A protein surface that mixes exposed hydrocarbon with polar and charged groups poses a double problem: a binder must displace water from the former without stranding the latter. The site considered here, on a DsrE/DsrF-like family protein from Litorivicinus lipolyticus, is such a surface, built mainly from helices with strand and loop residues alongside. The binder is an antibody Fv.

Target sequence: MIALVISAPWWERSATKAGLDLAMTLASFDLPFELFIQGQACAMQNRNAPKGHPAKALSSLALYGKSAWFTDTPGDWIEGATLVTAADMNARIRACTQVIRL

Starting design: VH: QVQLVQSGAEVKKPGASVKVSCKASGYSFLFKIVHWVRQAPGQRLEWMGWIIPIINYPRYSQKFQDRVTITRDTSTTTAYMELSSLRSEDTAVYYCALQQLNFYSIRINIWGQGTMVTVSS VL: DIVMTQSPDSLAVSLGERATINCKSSQSVFIPFFNQEFLAWYQQKPGQPPNLLIYWASTRESGVPDRFSGSGSGTDFTLTISSLQAEDVAVYYCHQAHYRPATFGGGTKVEIK

Co-folded model of the target and the binder:
């Protein structure tokens, strides 16, 4: 199981875009992965985000059968964000065989 | 711009293995999909597999799955294709090619020069 | 895997005449979310790697002459060369880039009659 961990703030578009592009690519090829959104990256889950915001790319993962991911920060998030404690997130990441941090 | 330089021509005997290298210039190699495609003389293109270097995840054509191994070395920005148990019908030009790692891109517009592998007794 | 079937296997066309190449995929390469056909066409001349002509079924790559056009949707696609030139003698491949592993068609050899 591959863990994809996105921590970079979404206003640093290159890191967040690379992470989202990778997630969409894995999902579109039906490749198994777990998605973790933590730290300052959590803002990209904002339900009230304007057009062109990364929340649209996240919401499109469900079209490829990736309907849920983990977040360590509560908020008014788009559908698919599954809130877990930081400890639970770290345990889930450690259980993965490969970790990609962005 | 990104360029792909492949290793030189090889002559092999049946039953041997060959490992073809494909060196990319540029740090963006990790955010690509590297395809391997071959073409026997006078024949059509045949897809062998690909690798996504950032996750080190190869995928193979069912025809080649038992004999091909695709790997990469991120420190040298090089992808490798190894074909084992060579037969005379494996005589072909082997190409590596790059696709952008994003869901919208479908363009394979950067190709290596090709590596001729000849399998003869 | 998605199988790409091209027809004809070879085609002889007089200079200045229209050449038409067909490609059929075993399942749709249309992705509704992107509203796009994930299909491309490549030209290959002897001793050279393939050269991208068309992507998204109908969009010409930069530098490709406008006598090349692509059309079709879903599973059925066509490459048209409206007025064949001597330099267009090549093998032409369709290629699907759906979220399954990418696959090429069997190719169509175009010759001057």
């Amino acid at each position: 199981m591959i863990a994809l961990v996105i921590s970079a703030p979404w206003w640093e578009r290159s890191a967040t875009k690379a992470g989202l592009d990778l997630a969409m690519t894995l999902a579109s090829f039906d490749l198994p992965f777990e998605l973790f959104i933590q730290g300052q990256a959590c803002a990209m889950q904002n339900r009230n985000a304007p057009k062109g915001h990364p929340a649209k790319a996240l919401s499109s993962l469900a079209l490829y059968g990736k309907s849920a991911w983990f977040t360590d920060t509560p908020g008014d998030w788009i559908e698919g964000a599954t809130l877990v404690t930081a400890a639970d997130m770290n345990a889930r990441i450690r259980a993965c065989t490969q970790v990609i941090r962005l | 711009q990104v360029q792909l330089v492949q290793s030189g021509a090889e002559v092999k005997k049946p039953g041997a293995s060959v490992k073809v290298s494909c060196k990319a210039s540029g740090y963006s190699f990790l955010f690509k999909i590297v395809h391997w495609v071959r073409q026997a003389p006078g024949q059509r293109l045949e897809w062998m597999g690909w690798i996504i270097p950032i996750i080190n995840y190869p995928r193979y054509s069912q025809k080649f799955q038992d004999r091909v191994t695709i790997t990469r070395d991120t420190s040298t920005t090089t992808a490798y294709m190894e074909l084992s148990s060579l037969r005379s019908e494996d005589t072909a030009v082997y190409y590596c090619a790059l696709q952008q790692l994003n869901f919208y891109s479908i363009r394979i517009n950067i190709w290596g020069q090709g590596t001729m592998v000849t399998v003869s007794s | 895997d998605i199988v790409m079937t091209q027809s004809p296997d070879s085609l002889a066309v007089s200079l200045g005449e229209r050449a038409t190449i067909n490609c059929k995929s075993s399942q749709s390469v249309f992705i509704p979310f992107f509203n796009q056909e994930f299909l491309a066409w490549y030209q290959q001349k002897p001793g050279q790697p393939p050269n991208l002509l068309i992507y998204w079924a109908s969009t010409r790559e930069s530098g490709v002459p406008d006598r090349f056009s692509g059309s079709g949707s879903g599973t059925d696609f066509t490459l048209t060369i409206s007025s064949l030139q001597a330099e267009d003698v090549a093998v032409y491949y369709c290629h699907q880039a759906h979220y399954r592993p990418a696959t090429f068609g069997g190719g169509t050899k175009v010759e001057i009659k």

All structures and outcomes described here are computed rather than measured, so they are plausible predictions that await testing. The prefixes H: and L: mark the antibody's heavy and light chains, and target residues carry no prefix. Numbering runs sequentially along each chain and follows no antibody scheme. Each variant is compared with the parent sequence, the best design up to that point. The first parent is the starting design, which has no reliably predicted position on the target.

H:Ile54Tyr, in CDR-H2, ranks lower than the parent sequence and is dropped. A branched aliphatic side chain gives way to a larger phenol, but neither design can be placed with confidence, so contacts cannot explain the loss.

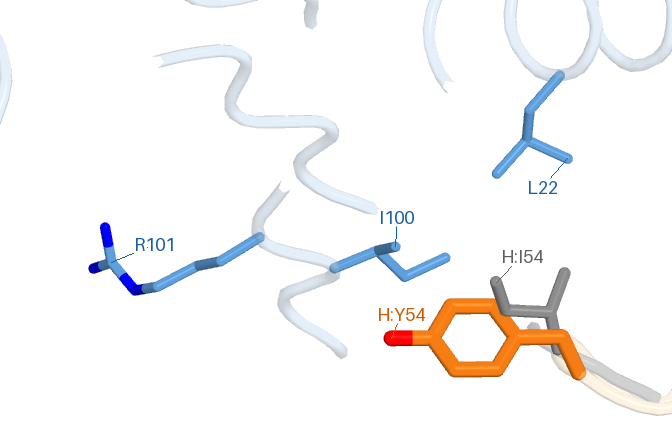
H:Ile54Tyr near Leu22, Ile100 and Arg101, with the old side chain in gray, the new one in orange and target residues in blue. Dashes in these pictures mark polar contacts in a single prediction; a bond that most other predictions lack is treated as absent in the text.

L:Phe33Tyr, in CDR-L1, leaves computed binding about the same. This variant does settle into a pose, with the tyrosine hydrogen-bonded to the backbone of Lys56 and Ala57 and resting against Lys56, Ser60 and Leu63. These contacts bring no clear advantage, and phenylalanine stays.

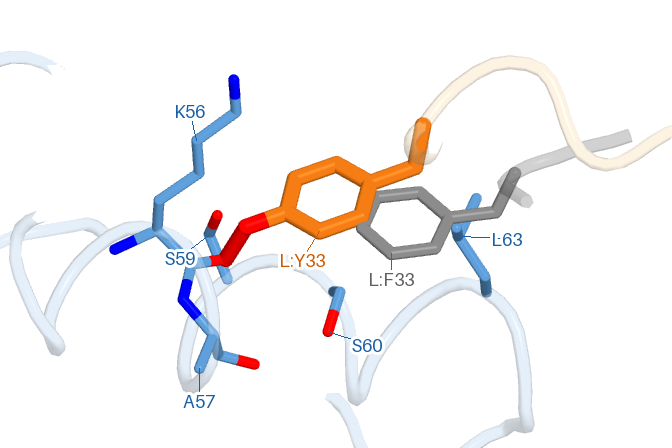
L:Phe33Tyr beside Lys56, Ala57, Ser60 and Leu63.

L:Pro32Arg is predicted to strengthen binding, and the variant becomes the parent sequence. The complex now has a defined pose, yet the arginine makes no lasting contact with the target. The benefit may be indirect, since removing proline frees the CDR-L1 backbone and could change how neighbouring side chains are presented.

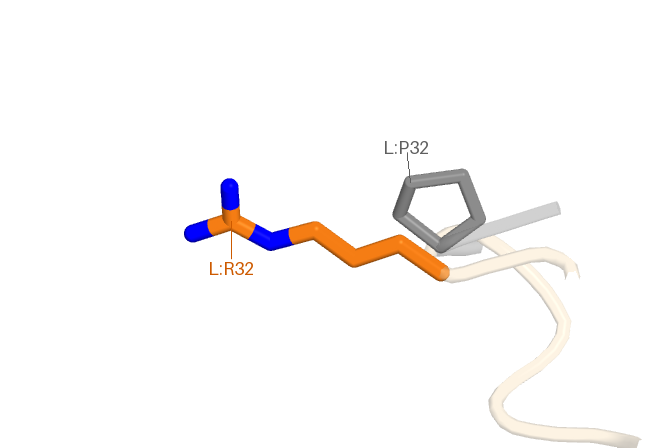
L:Pro32Arg, with no target residue near enough to be drawn.

With H:Ile52Val, in CDR-H2, computed binding goes down sharply, and the edit is discarded. The isoleucine only grazes Leu22 and Thr25, but removing one carbon leaves the pose uncertain. Such light contacts hardly explain so large a loss; the side chain may also support its own loop.

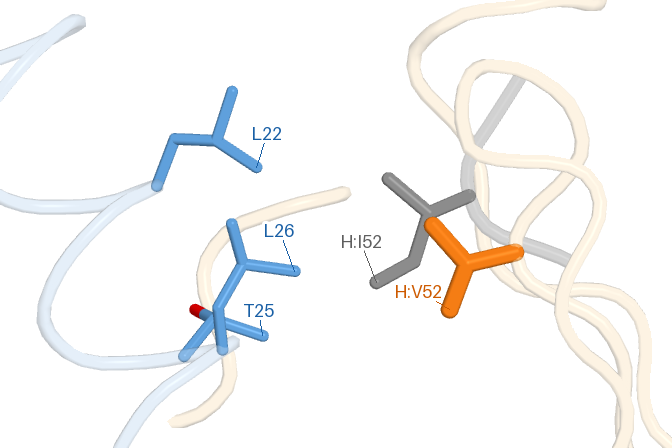
H:Ile52Val near Leu22, Thr25 and Leu26.

H:Ile52Phe ranks about level with the parent sequence and is not kept. The ring lies against Leu22, Thr25, Leu26 and Leu31, while H:Phe103 gains contact with Met24 and Ala57. The position appears to tolerate added bulk much better than lost bulk, although the extra packing earns nothing.

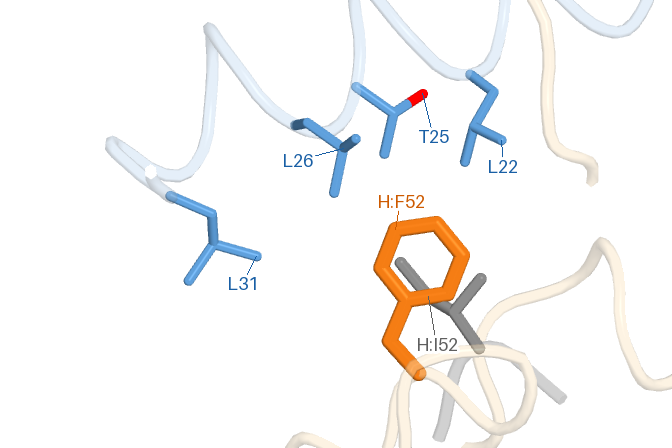
H:Ile52Phe with Leu22, Thr25, Leu26 and Leu31.

The predicted effect of H:Ile55Leu, also in CDR-H2, is positive, and the edit is carried forward. Isoleucine meets the strand residues Ile2 and Ile100. Leucine keeps both, adds Leu26 and Gln98, and hydrogen-bonds to Gln98 through its backbone. The pose also shifts: H:Phe103 reaches Met24, L:Phe33 trades Leu63 for Met24 and Ala27, L:Phe34 leaves Tyr64, and L:Arg100 leaves Phe29. The gain may owe as much to this reseating as to leucine's local fit.

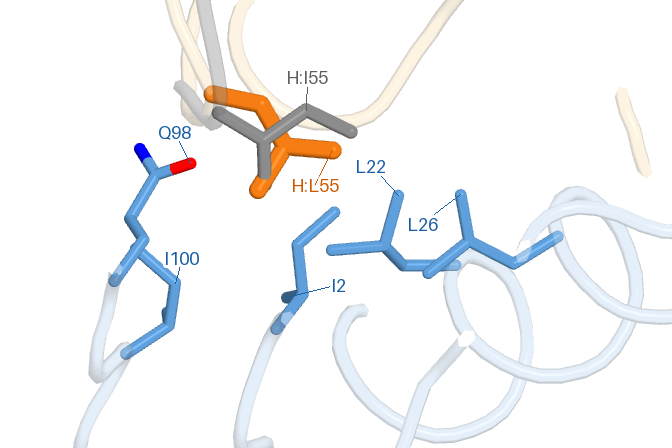
H:Ile55Leu among Ile2, Leu22, Leu26, Gln98 and Ile100.

Combining H:Phe103Gly, in CDR-H3, with L:Phe34Val, in CDR-L1, gives a far poorer predicted binder, which is set aside. In the parent both rings cover Met24, and L:Phe34 also meets Ser28. Without them no dependable pose remains. Uncovering the methionine is a likely cause, though glycine may also loosen its loop, and the two edits cannot be judged separately.

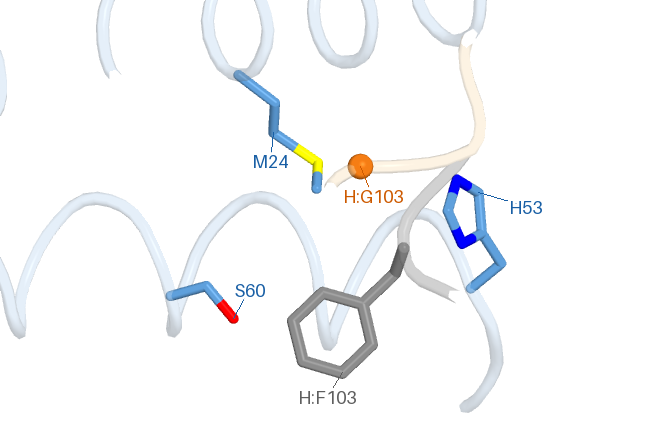
H:Phe103Gly near Met24, His53 and Ser60, with the variant laid onto the parent's pose.

A variant carrying H:Ile33Val, H:Leu55Ile, H:Leu101Ile and L:Phe33Leu ranks higher, and all four edits enter the parent sequence. H:Val33, in CDR-H1, stays against Phe29, and H:Ile101, in CDR-H3, now reaches that ring as well as Thr25. The restored H:Ile55 gives up Leu26 but keeps Ile2, Ile100 and Gln98, hydrogen bond included. L:Leu33 retains Met24, Ala27, Ser28, Ser60 and Tyr64, losing Leu61 and a backbone hydrogen bond to Tyr64. Elsewhere, L:Phe34 parts from Ser28 and L:His98 from Phe29. The improvement despite these losses suggests that nonpolar fit matters more than the extent of contact, but no single edit can take the credit.

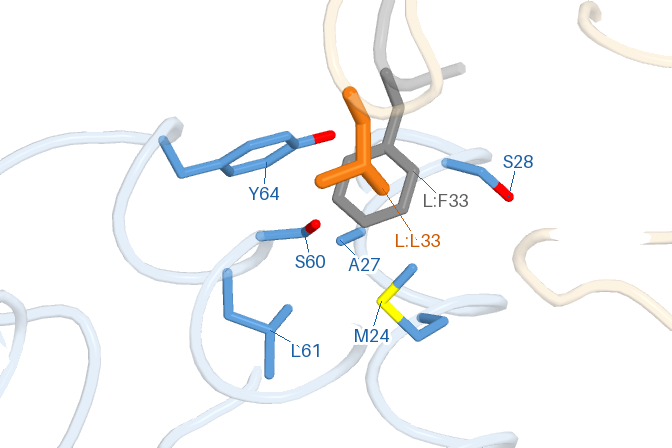
L:Phe33Leu with Met24, Ala27, Ser28, Ser60, Leu61 and Tyr64.

Together, H:Ile101Val and H:Asn102Tyr have a roughly neutral predicted effect, and the parent stands. The shorter valine loses Phe29 and only brushes Asp21, Met24 and Thr25. Where the asparagine rests on His53, tyrosine instead lies along Lys17 and hydrogen-bonds to it, while H:Tyr104 picks up Lys56. Gains and losses may cancel.

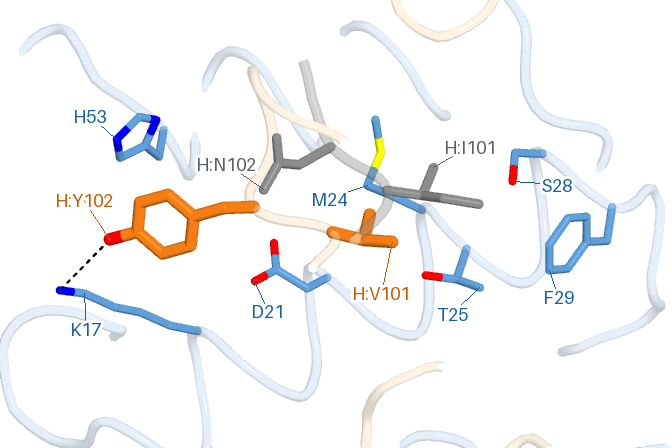
H:Ile101Val and H:Asn102Tyr near Lys17, Asp21, Met24, Thr25, Phe29 and His53.

L:Arg32Trp is predicted to weaken binding and is rejected. The arginine by now skims Tyr64, whereas the indole settles against Leu63. L:Leu33 exchanges Ala27 for Leu63, H:Phe103 loses Met24, L:Arg100 gains Phe29, and the backbone hydrogen bond to Gln98 passes from H:Ile55 to H:Ile54. A new contact at the rim seems to come at the expense of the fit around Met24.

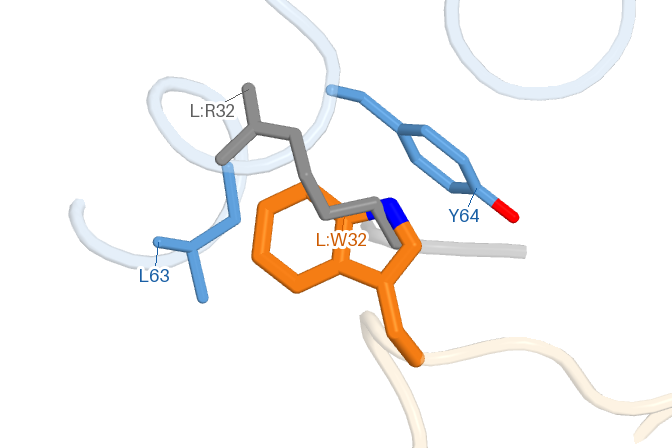
L:Arg32Trp beside Leu63 and Tyr64.

When H:Tyr104Glu, in CDR-H3, is paired with L:Arg100Pro, in CDR-L3, computed binding goes up, and both edits are retained. The tyrosine leans on His53, which glutamate scarcely reaches, and proline gives up the arginine's faint contacts with Phe29 and Leu31. The new packing lies elsewhere, between H:Asn102 and Asp21 and between L:Phe34 and Ser28. An indirect effect of loop shape or charge is plausible, and either edit could be responsible.

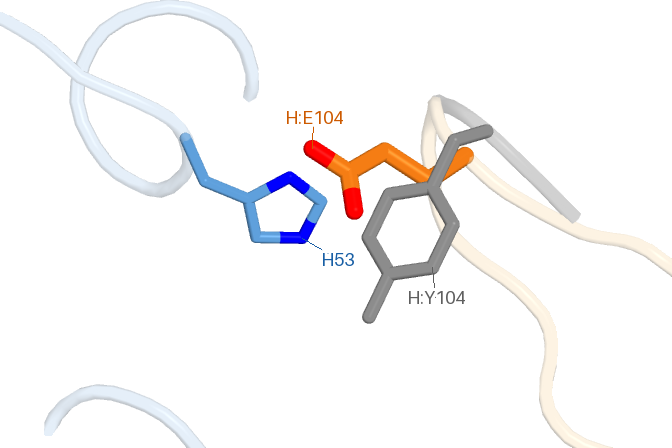
H:Tyr104Glu near His53.

The variant with H:Ile52Thr and L:Leu33His ranks far lower and goes no further. In the parent, the isoleucine lightly touches Leu22, Thr25, Leu26 and Leu31, and the leucine nestles among Met24, Ala27, Ser28, Ser60 and Tyr64. After the edits the antibody cannot be reliably placed. Both bring polar groups into largely nonpolar surroundings, where shedding water is probably costly. Threonine also resembles valine in size, so the change at H:52 might suffice alone.

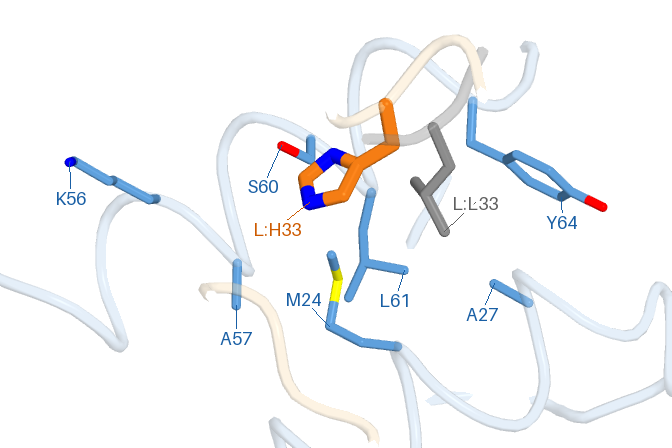
L:Leu33His among Met24, Ala27, Ser60, Leu61 and Tyr64, with the variant superimposed on the parent's pose.

For H:Ile55Gln with H:Glu104Asn, the predicted effect is strongly negative, and neither is kept. Glutamine holds only Ile2, losing Ile100 and both the packing and the hydrogen bond at Gln98. Asparagine loses the glutamate's marginal contact with His53. The contacts point toward H:55 as the larger cause, though removing the charge at H:104 may contribute.

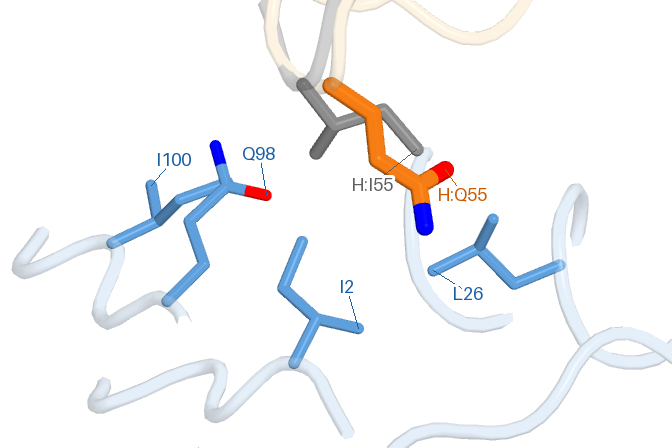
H:Ile55Gln with Ile2, Leu26, Gln98 and Ile100.

H:Ile54Val and L:Phe38Ile together make little difference to the ranking, so the parent sequence is unchanged. Valine covers Leu22 and Ile100 as isoleucine does, and neither residue at L:38, in CDR-L1, steadily engages the target. A smaller branched side chain appears sufficient at H:54.

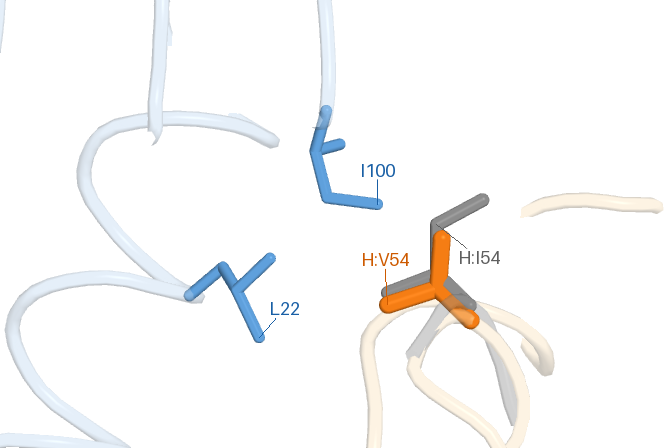
H:Ile54Val beside Leu22 and Ile100.

H:Ile106Phe, in CDR-H3, yields a comparable predicted binder and is not adopted. Neither side chain keeps in touch with the target, which is consistent with the neutral outcome.

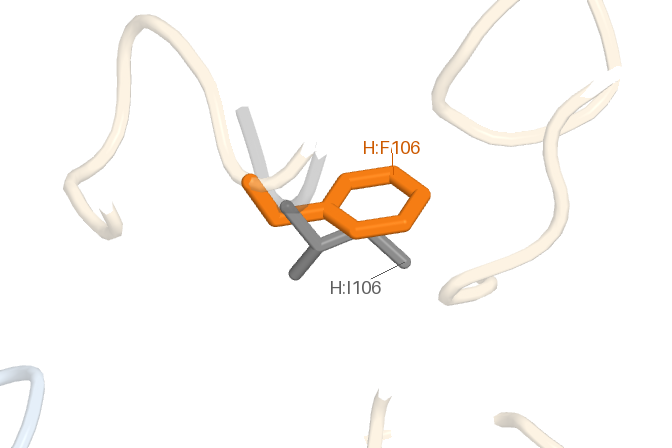
H:Ile106Phe, with no target residue within drawing distance.

After H:Ile101Trp, computed binding goes down, and isoleucine remains. The isoleucine fits against Thr25 and Phe29, with a backbone hydrogen bond to Thr25. Tryptophan lies on Asp21 and Met24 instead, while H:Asn102 loses its packing on the former and H:Phe103 on the latter. The indole seems too large for the original seat and appears to displace its neighbours.

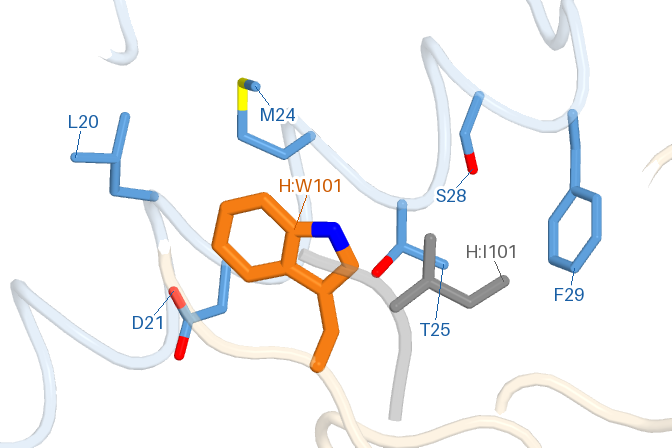
H:Ile101Trp near Asp21, Met24, Thr25 and Phe29.

H:Phe103Tyr is predicted to leave binding much as it is, and the parent is retained. Phenylalanine contacts Met24, Lys56, Ala57 and Ser60, whereas tyrosine keeps only Lys56. The contacts do not explain why this loss is tolerated.

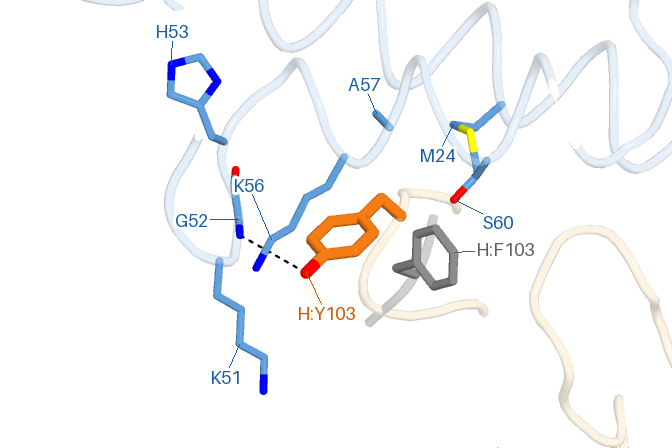
H:Phe103Tyr with Met24, His53, Lys56, Ala57 and Ser60.

The best design overall carries H:Ile33Val, H:Leu101Ile, H:Tyr104Glu, L:Pro32Arg, L:Phe33Leu and L:Arg100Pro, with H:55 back at its original isoleucine. It ranks far higher than the starting design, and its interface is predicted with moderate confidence.

Final design: VH: QVQLVQSGAEVKKPGASVKVSCKASGYSFLFKVVHWVRQAPGQRLEWMGWIIPIINYPRYSQKFQDRVTITRDTSTTTAYMELSSLRSEDTAVYYCALQQINFESIRINIWGQGTMVTVSS VL: DIVMTQSPDSLAVSLGERATINCKSSQSVFIRLFNQEFLAWYQQKPGQPPNLLIYWASTRESGVPDRFSGSGSGTDFTLTISSLQAEDVAVYYCHQAHYPPATFGGGTKVEIK

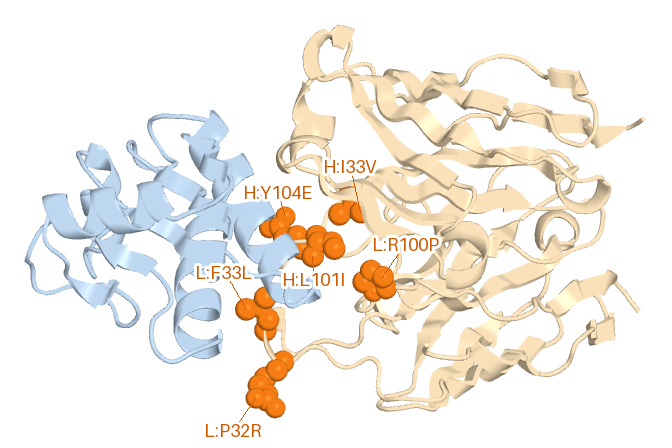
The whole final complex, with the target in pale blue, the binder in pale orange and side chains that differ from the start as orange spheres.

The predictions favor a mainly nonpolar binding surface fitted around the helix that runs through Leu22, Met24, Thr25 and Phe29. On one flank, H:Phe31 covers Ala18, Leu22 and Leu102, while aliphatic residues reach toward the strands: isoleucine or valine at H:54, and isoleucine or leucine at H:55. Phe29 is met by H:Val33, H:Trp50 and a medium-sized branched residue at H:101, with H:Tyr57 on nearby Leu31. On the other flank, Met24 and its surroundings take leucine at L:33 and aromatic rings at H:103 and L:34. Hydrogen bonds supplement the packing, from the backbones of H:Ile55 and H:Ile101 to Gln98 and Thr25 respectively, and from H:Asn102 to Asp21.

Positions with little direct contact also count. The predictions prefer arginine to proline or tryptophan at L:32, a nonpolar residue at least as large as isoleucine at H:52, and the pairing of H:Glu104 with L:Pro100. They disfavor tryptophan at H:101 and, in the starting design, tyrosine at H:54. On the evidence of combined edits, they also argue against polar residues at H:52, H:55 and L:33, and against removing both rings from Met24. No aromatic substitution tried here improves the ranking, even where it adds contacts, so matching the shape of this surface appears more useful than adding bulk.